Designing a minibinder for a Xenorhabdus AraC/XylS-type protein

The target is a Xenorhabdus protein containing an AraC/XylS-type helix-turn-helix domain. The binding site lies on helices and loops toward the C-terminal end of the sequence shown.

Target sequence: MHEVSNFQSEPFFQIGGNTQFDETVSIAQDYIKQHVDSQITIKDIATYVGVSESTLIRRFKGQVGLSPHKYLLNHRLLTAKQLLADNSLTLLHVAQLVGFKDTYYFSQVFEQHFQLTPTHYRKLVKAKVFHA

Starting binder: SEEDDDDDDDEDILEIIAILLPMLTSMAKNGPVNPETVEMIKEVIKYLKEEADKMSGENKAKAKAGLRAIEDLLEKLTS

Predicted starting complex, target first:
């Protein structure tokens, strides 16, 4: 949808064109990928790259097309898929390993993204491995 | 995995078919579908068809009927 149109931020950005990417965003992406298995926050990311949370969000959306929160969430969910193939891990353990505090929210978000519950995903993966 | 029958593999296969039906029905209600999930489901269906061909009796009939329903839903999702 449309977005916020009430920025007072103007212009001081140097979109610089595509040749240089905002290094702040690139560093934030790397930090997120490196820490997807821990409980980092948007505040942690902003601190690491040396900008305010609002600056991080604005620049990240502008370059990546997603908020840093959604980018982190997507990577957490991809990691969860890999962990669900390990039958020795409980759903609670998988959720905790990818930064969720409880299984209900984890399951809801996982299903919204993959159109499968984590339990169903695990069963389909298990069936394919065991019966192949 | 029960012991009501002697074919634990049959029950596993029927259980997977039972999971896929409501899942595909839910996906058909909401677009857009996740293409990665669709491809995974197609591979599972291929496997289930091979396993159903090995079955006999009532379990085979149940599996074939369920797979037909699944394929009909999948066709609607992908067309």
């Amino acid at each position: 949808m449309h977005e916020v149109s009430n920025f007072q931020s103007e212009p001081f950005f140097q979109i610089g064109g595509n040749t240089q990417f905002d290094e702040t965003v690139s560093i934030a992406q790397d930090y997120i990928k490196q820490h997807v298995d821990s409980q980092i926050t948007i505040k942690d990311i902003a601190t690491y790259v040396g900008v305010s949370e609002s600056t991080l969000i604005r620049r990240f959306k502008g370059q990546v097309g997603l908020s840093p929160h959604k980018y982190l969430l997507n990577h957490r969910l991809l990691t969860a898929k890999q962990l669900l193939a390990d039958n020795s891990l409980t759903l609670l353990h998988v959720a905790q390993l990818v930064g969720f505090k409880d299984t209900y929210y984890f399951s809801q978000v996982f299903e919204q993204h993959f159109q499968l519950t984590p339990t169903h995903y695990r069963k389909l993966v298990k069936a394919k491995v065991f019966h192949a | 995995s029960e012991e009501d029958d002697d074919d634990d593999d049959d029950e596993d296969i029927l259980e997977i078919i039972a999971i896929l039906l409501p899942m595909l029905t839910s996906m058909a209600k909401n677009g857009p579908v996740n293409p990665e999930t669709v491809e995974m489901i197609k591979e599972v269906i291929k496997y289930l068809k091979e396993e159903a061909d090995k079955m006999s009796g009532e379990n085979k009939a149940k599996a074939k009927a369920g797979l037909r329903a699944i394929e009909d839903l999948l066709e609607k999702l992908t067309s």

No binder here has been made or tested, and all structures and outcomes are computed.

The binder initially meets the target through its first two helices and the loop between them. Each step changes the running best and is compared with it. The binder has 79 residues, so any higher number belongs to the target.

Step 1. True or false: changing methionine 40 to leucine and tyrosine 47 to proline would boost affinity.

Prediction: True, affinity goes up, and both changes are kept. On the second helix, Leu40 retains methionine's packing against target Tyr121 and Leu124 and adds Lys128. Pro47 gives up a hydrogen bond to His131 but still touches it, and both Pro47 and Val44 now reach Lys128. Extra packing around that lysine's hydrocarbon stem may explain the gain.

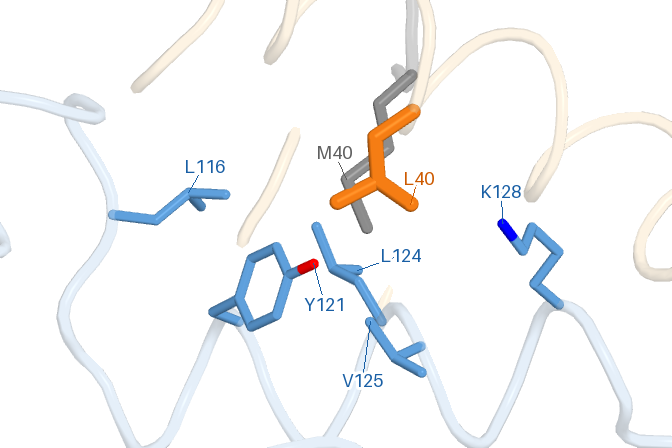
Methionine 40 to leucine near target Tyr121, Leu124 and Lys128, with the old side chain gray, the new one orange and target residues blue. Here and below, any dashes link polar atoms that lie close in one sampled model; some don't hold up in repeat predictions, and the text doesn't count them.

Step 2. If glutamate 43 became arginine and glutamate 51 became lysine, would the binder be stronger or weaker?

Prediction: Much weaker. Both sit on the second helix. Arg43 puts a positive charge beside target Lys128, where glutamate's was negative, so repulsion is a likely cause. Position 51 rests against Phe130 either way.

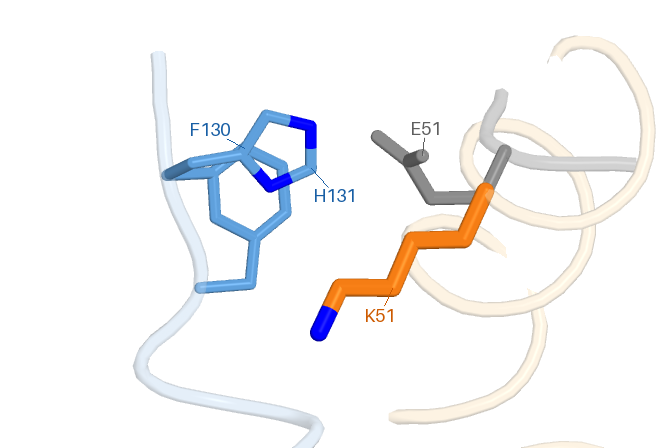
Glutamate 51 to lysine, with target Phe130 and His131.

Step 3. Does changing isoleucine 41 to valine and glutamate 51 to lysine improve recognition of the target?

Prediction: Yes, recognition improves, and this becomes the running best. On the second helix, Val41 loses isoleucine's faint touch on target Leu124, and Lys51 shifts from Phe130 to His131. Binder Pro32 loses a backbone hydrogen bond to Gln115. These contacts do not explain the gain, but the tolerance of Lys51 points to Arg43 as the problem in step 2.

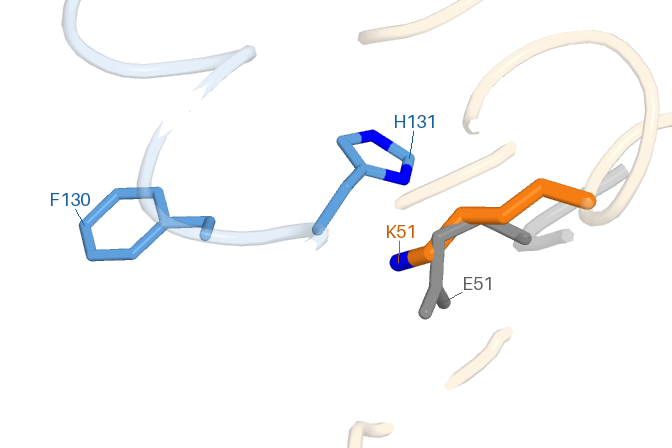
Glutamate 51 to lysine beside target Phe130 and His131.

Step 4. True or false: with leucine 40 to tyrosine and leucine 48 to glutamine, the binder no longer binds as well.

Prediction: True, it binds less well. Tyr40 adds packing on target Leu116 and a hydrogen bond to the Val125 backbone, while Gln48, on the same helix, bonds to the Ala127 backbone. Pro32 regains its bond, but Thr37 loses Leu116. The bulky ring may crowd Thr37, or losing Leu48 may loosen the binder's core.

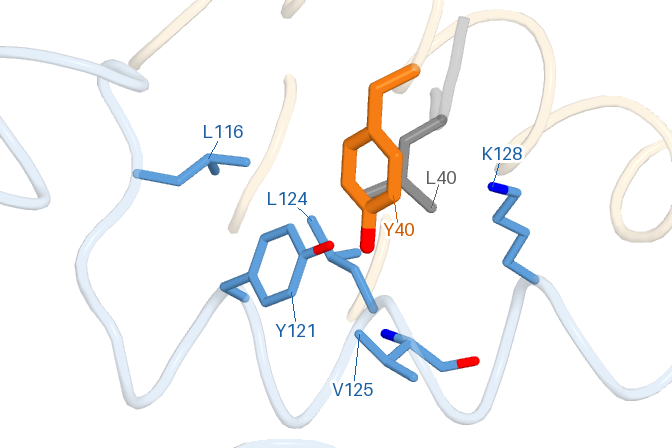
Leucine 40 to tyrosine among target Leu116, Tyr121, Leu124, Val125 and Lys128.

Step 5. True or false: changing isoleucine 19 to glycine and glutamate 36 to isoleucine would raise affinity.

Prediction: False; affinity falls sharply, and no reliable bound arrangement emerges. In the running best, Ile19 on the first helix lies against target His120 and Lys123, and Glu36 on the second forms a salt bridge with Lys81. Glycine offers no side chain and isoleucine no charge, so either could be responsible.

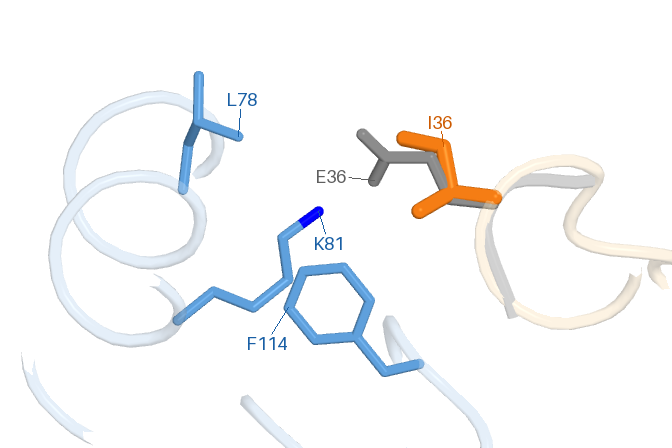
Glutamate 36 to isoleucine near target Lys81 and Phe114, with the variant laid onto the earlier pose.

Step 6. With isoleucine 19 to alanine, glutamate 43 to glutamine and proline 47 to serine, is the binder stronger or weaker?

Prediction: Weaker. Ala19 no longer holds target His120 or Lys123, and binder Glu15 loses packing on Lys123. Gln43 trades the Lys128 salt bridge for a hydrogen bond, and Ser47 trades His131 packing for bonds to the Ala127 and Lys128 backbone. The new bonds may not repay the lost nonpolar contact.

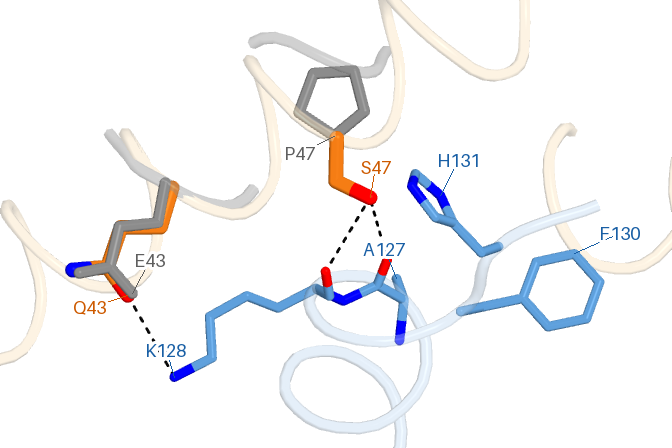
Proline 47 to serine and glutamate 43 to glutamine, near target Ala127, Lys128 and His131.

Step 7. Does changing proline 47 to valine and glutamate 50 to leucine improve recognition?

Prediction: Yes, recognition improves, and both are carried forward. Val47 lies against target Lys128 and Phe130, where proline touched His131. Leu50 grazes Ala132, where glutamate had no lasting contact, and Lys51 leaves His131. Nonpolar side chains may suit this patch, and removing proline may steady the second helix.

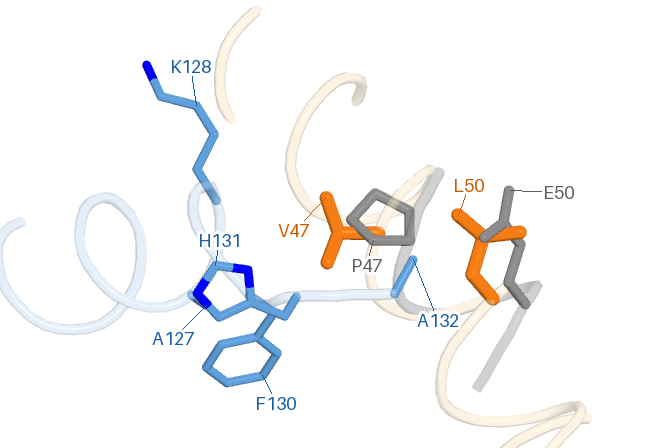
Proline 47 to valine and glutamate 50 to leucine, near target Lys128, Phe130 and Ala132.

Step 8. True or false: with proline 32 to arginine and glutamate 36 to aspartate, the binder no longer matches the running best.

Prediction: False; it binds about as well, and the running best stands. Arg32, in the loop, hydrogen-bonds to the target's Gln112 backbone, which proline only brushed. Asp36 preserves the Lys81 salt bridge, so the shorter acid appears sufficient.

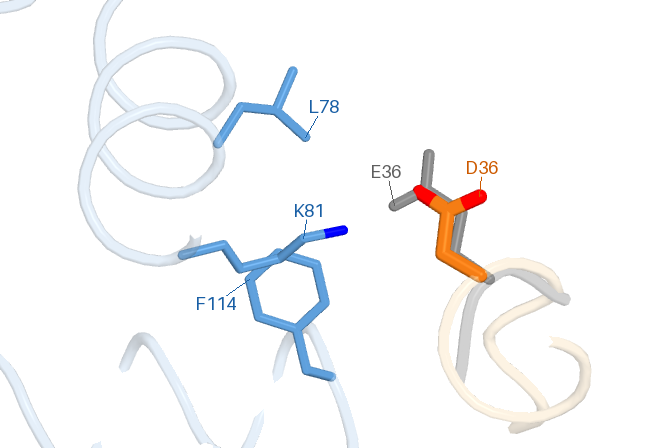
Glutamate 36 to aspartate, with target Lys81 and Phe114.

Step 9. True or false: changing isoleucine 16 to valine, leucine 20 to isoleucine and glutamate 43 to serine would boost affinity.

Prediction: False; affinity stays about level. On the first helix, Val16 sits more firmly against target Leu124 and Ala127, and Ile20 keeps Leu124. Ser43 touches Lys128 without a salt bridge, and Asn34 loses its backbone bond to Gln115. Either these losses matter little or the improved packing offsets them.

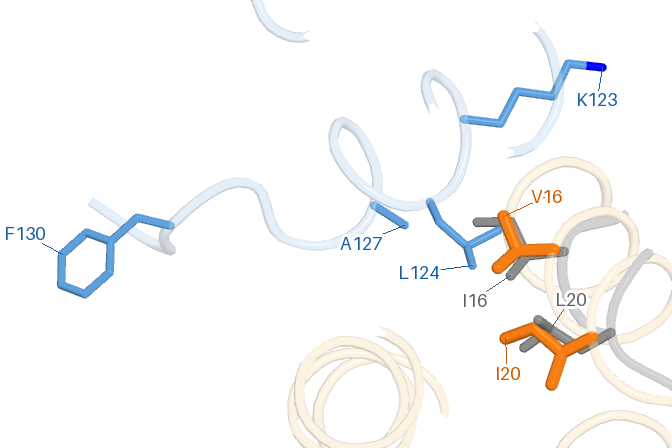
Isoleucine 16 to valine and leucine 20 to isoleucine, near target Leu124 and Ala127.

Step 10. If aspartate 5 became leucine and alanine 61 became arginine, would the binder be stronger or weaker?

Prediction: Neither; it is comparable to before. Position 5, in the opening loop, and position 61, on the third helix, make no lasting target contact before or after, which probably explains the indifference.

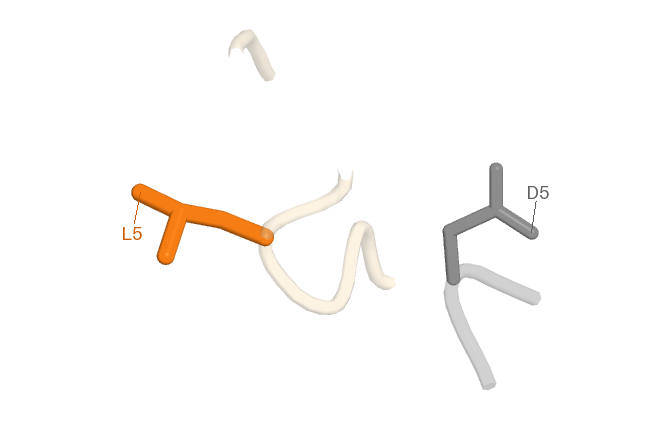
Aspartate 5 to leucine, with the old binder laid onto the new pose and no target residue close enough to draw.

Step 11. Does changing leucine 20 to lysine and glutamate 36 to asparagine improve recognition?

Prediction: No, recognition worsens greatly, leaving no dependable pose. Lysine puts a charge where Leu20 met the target's nonpolar Leu124, and neutral asparagine cannot form the Lys81 salt bridge. As in step 5, a packing residue and this acid disappear together, so their effects cannot be separated.

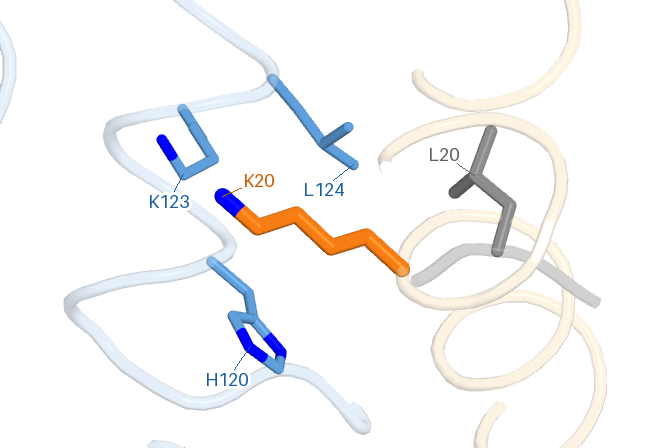
Leucine 20 to lysine near target His120, Lys123 and Leu124, with the variant laid onto the earlier pose.

Step 12. True or false: with methionine 23 to isoleucine and glutamate 43 to tryptophan, the binder falls short of the running best.

Prediction: True, it binds less well. Ile23, on the first helix, keeps target Leu116 but exchanges Gln115 for His120. Trp43 touches Lys128 without a salt bridge, and Val47 loses that lysine, though Pro32 bonds to Gln115 again. Since serine was tolerated at 43, tryptophan's bulk may matter more than the missing charge.

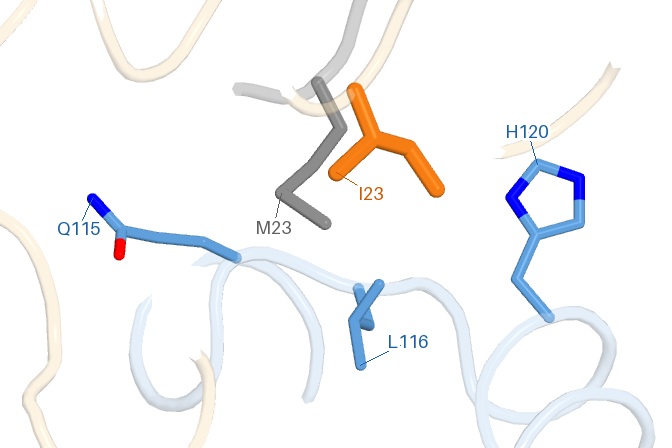
Methionine 23 to isoleucine, with target Gln115, Leu116 and His120.

Step 13. True or false: changing methionine 23 to threonine, serine 26 to lysine and glutamate 36 to aspartate would raise affinity.

Prediction: True, affinity rises, and all three are kept. Thr23 only skims target Gln115 and Leu116, where methionine packed. Position 26, also on the first helix, stays clear of the target, and Asp36 maintains the Lys81 salt bridge. The contacts offer no clear reason for the gain.

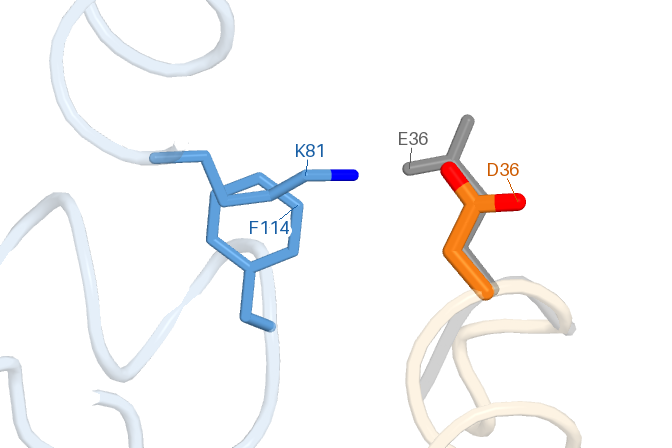
Glutamate 36 to aspartate beside target Lys81 and Phe114.

Step 14. If asparagine 34 became glutamate and valine 47 became leucine, would the binder be stronger or weaker?

Prediction: Far weaker. In the loop, Asn34 bonds to the target's His113 backbone, rests on Phe114 and bonds through its own backbone to Gln115. Glu34 exchanges all this for a salt bridge with Lys81, and Thr37 loses its Phe114 backbone bond and Leu116 packing. Leu47 keeps Lys128 and adds His131, so the broken loop network is the likelier cause.

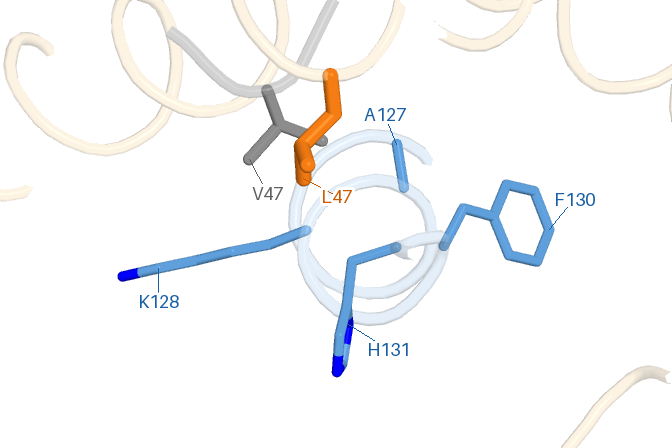
Valine 47 to leucine, with target Lys128, Phe130 and His131.

Step 15. Does changing proline 32 to arginine and alanine 69 to lysine improve recognition?

Prediction: No; recognition is essentially unaffected. Proline brushes target Gln112 and Gln115, arginine only Gln115, and position 69 on the third helix stays out of contact. Ile19 gains packing on Lys123 and Thr23 on Leu116, without evident benefit.

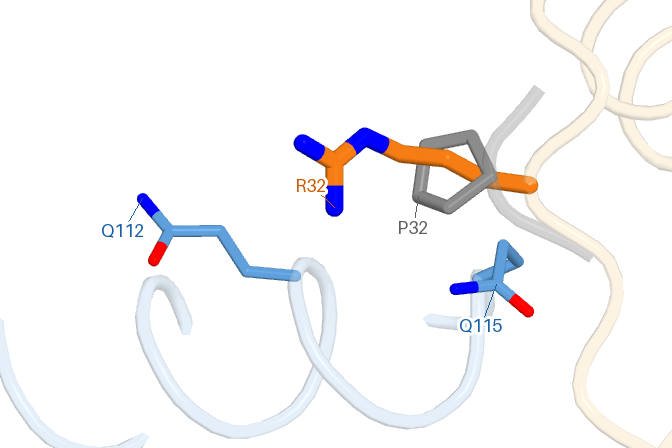
Proline 32 to arginine, with target Gln112 and Gln115.

Step 16. True or false: with aspartate 10 to valine and proline 32 to arginine, the binder no longer binds as well.

Prediction: False; it binds about as well. Position 10 on the first helix remains away from the target, Arg32 grazes Gln112 and Gln115 as proline does, and Thr23 again settles against Leu116. Position 32 seems too peripheral for this swap to matter.

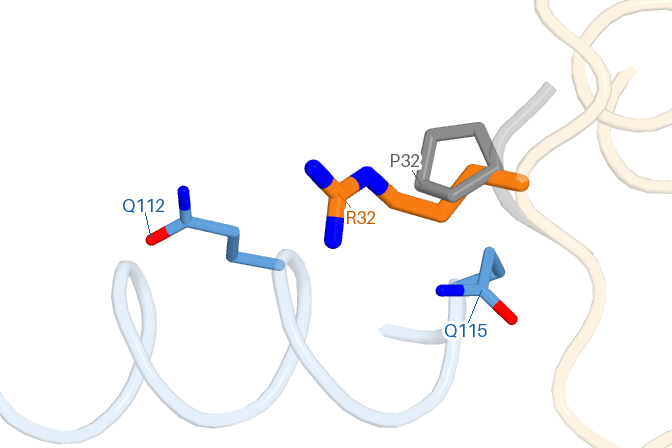
Proline 32 to arginine beside target Gln112 and Gln115.

The overall best comes from step 13 and is predicted, with a confidently modelled interface, to bind far better than the start. It carries Thr23, Lys26, Asp36, Leu40, Val41, Val47, Leu50 and Lys51.

Final binder: SEEDDDDDDDEDILEIIAILLPTLTKMAKNGPVNPDTVELVKEVIKVLKLKADKMSGENKAKAKAGLRAIEDLLEKLTS

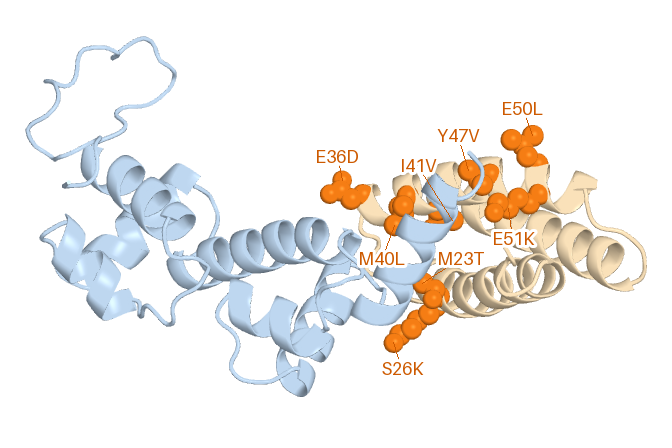
The final complex, with the target pale blue, the binder pale orange and side chains that differ from the start as orange spheres.

What does this target want from a binder? The predictions favor medium-sized nonpolar side chains along its helical face: binder Ile16 on target Ala127, Ile19 on His120, Leu20 and Val44 on Leu124, Leu40 across Tyr121, Leu124, Val125 and Lys128, and Val47 on Lys128. They favor Asn34 and Thr37 for hydrogen bonds to the backbone of target residues 113 to 115, and either acid at 36 facing Lys81. Glu15 and Glu43 also pair with Lys123 and Lys128, although the latter bridge appears dispensable.

Because the changes come in groups, the cautions are inferences. The predictions argue against shrinking position 19, charging 20 or 34, neutralizing 36, placing large rings at 40 or 43, and setting a positive charge at 43 against the target's Lys128.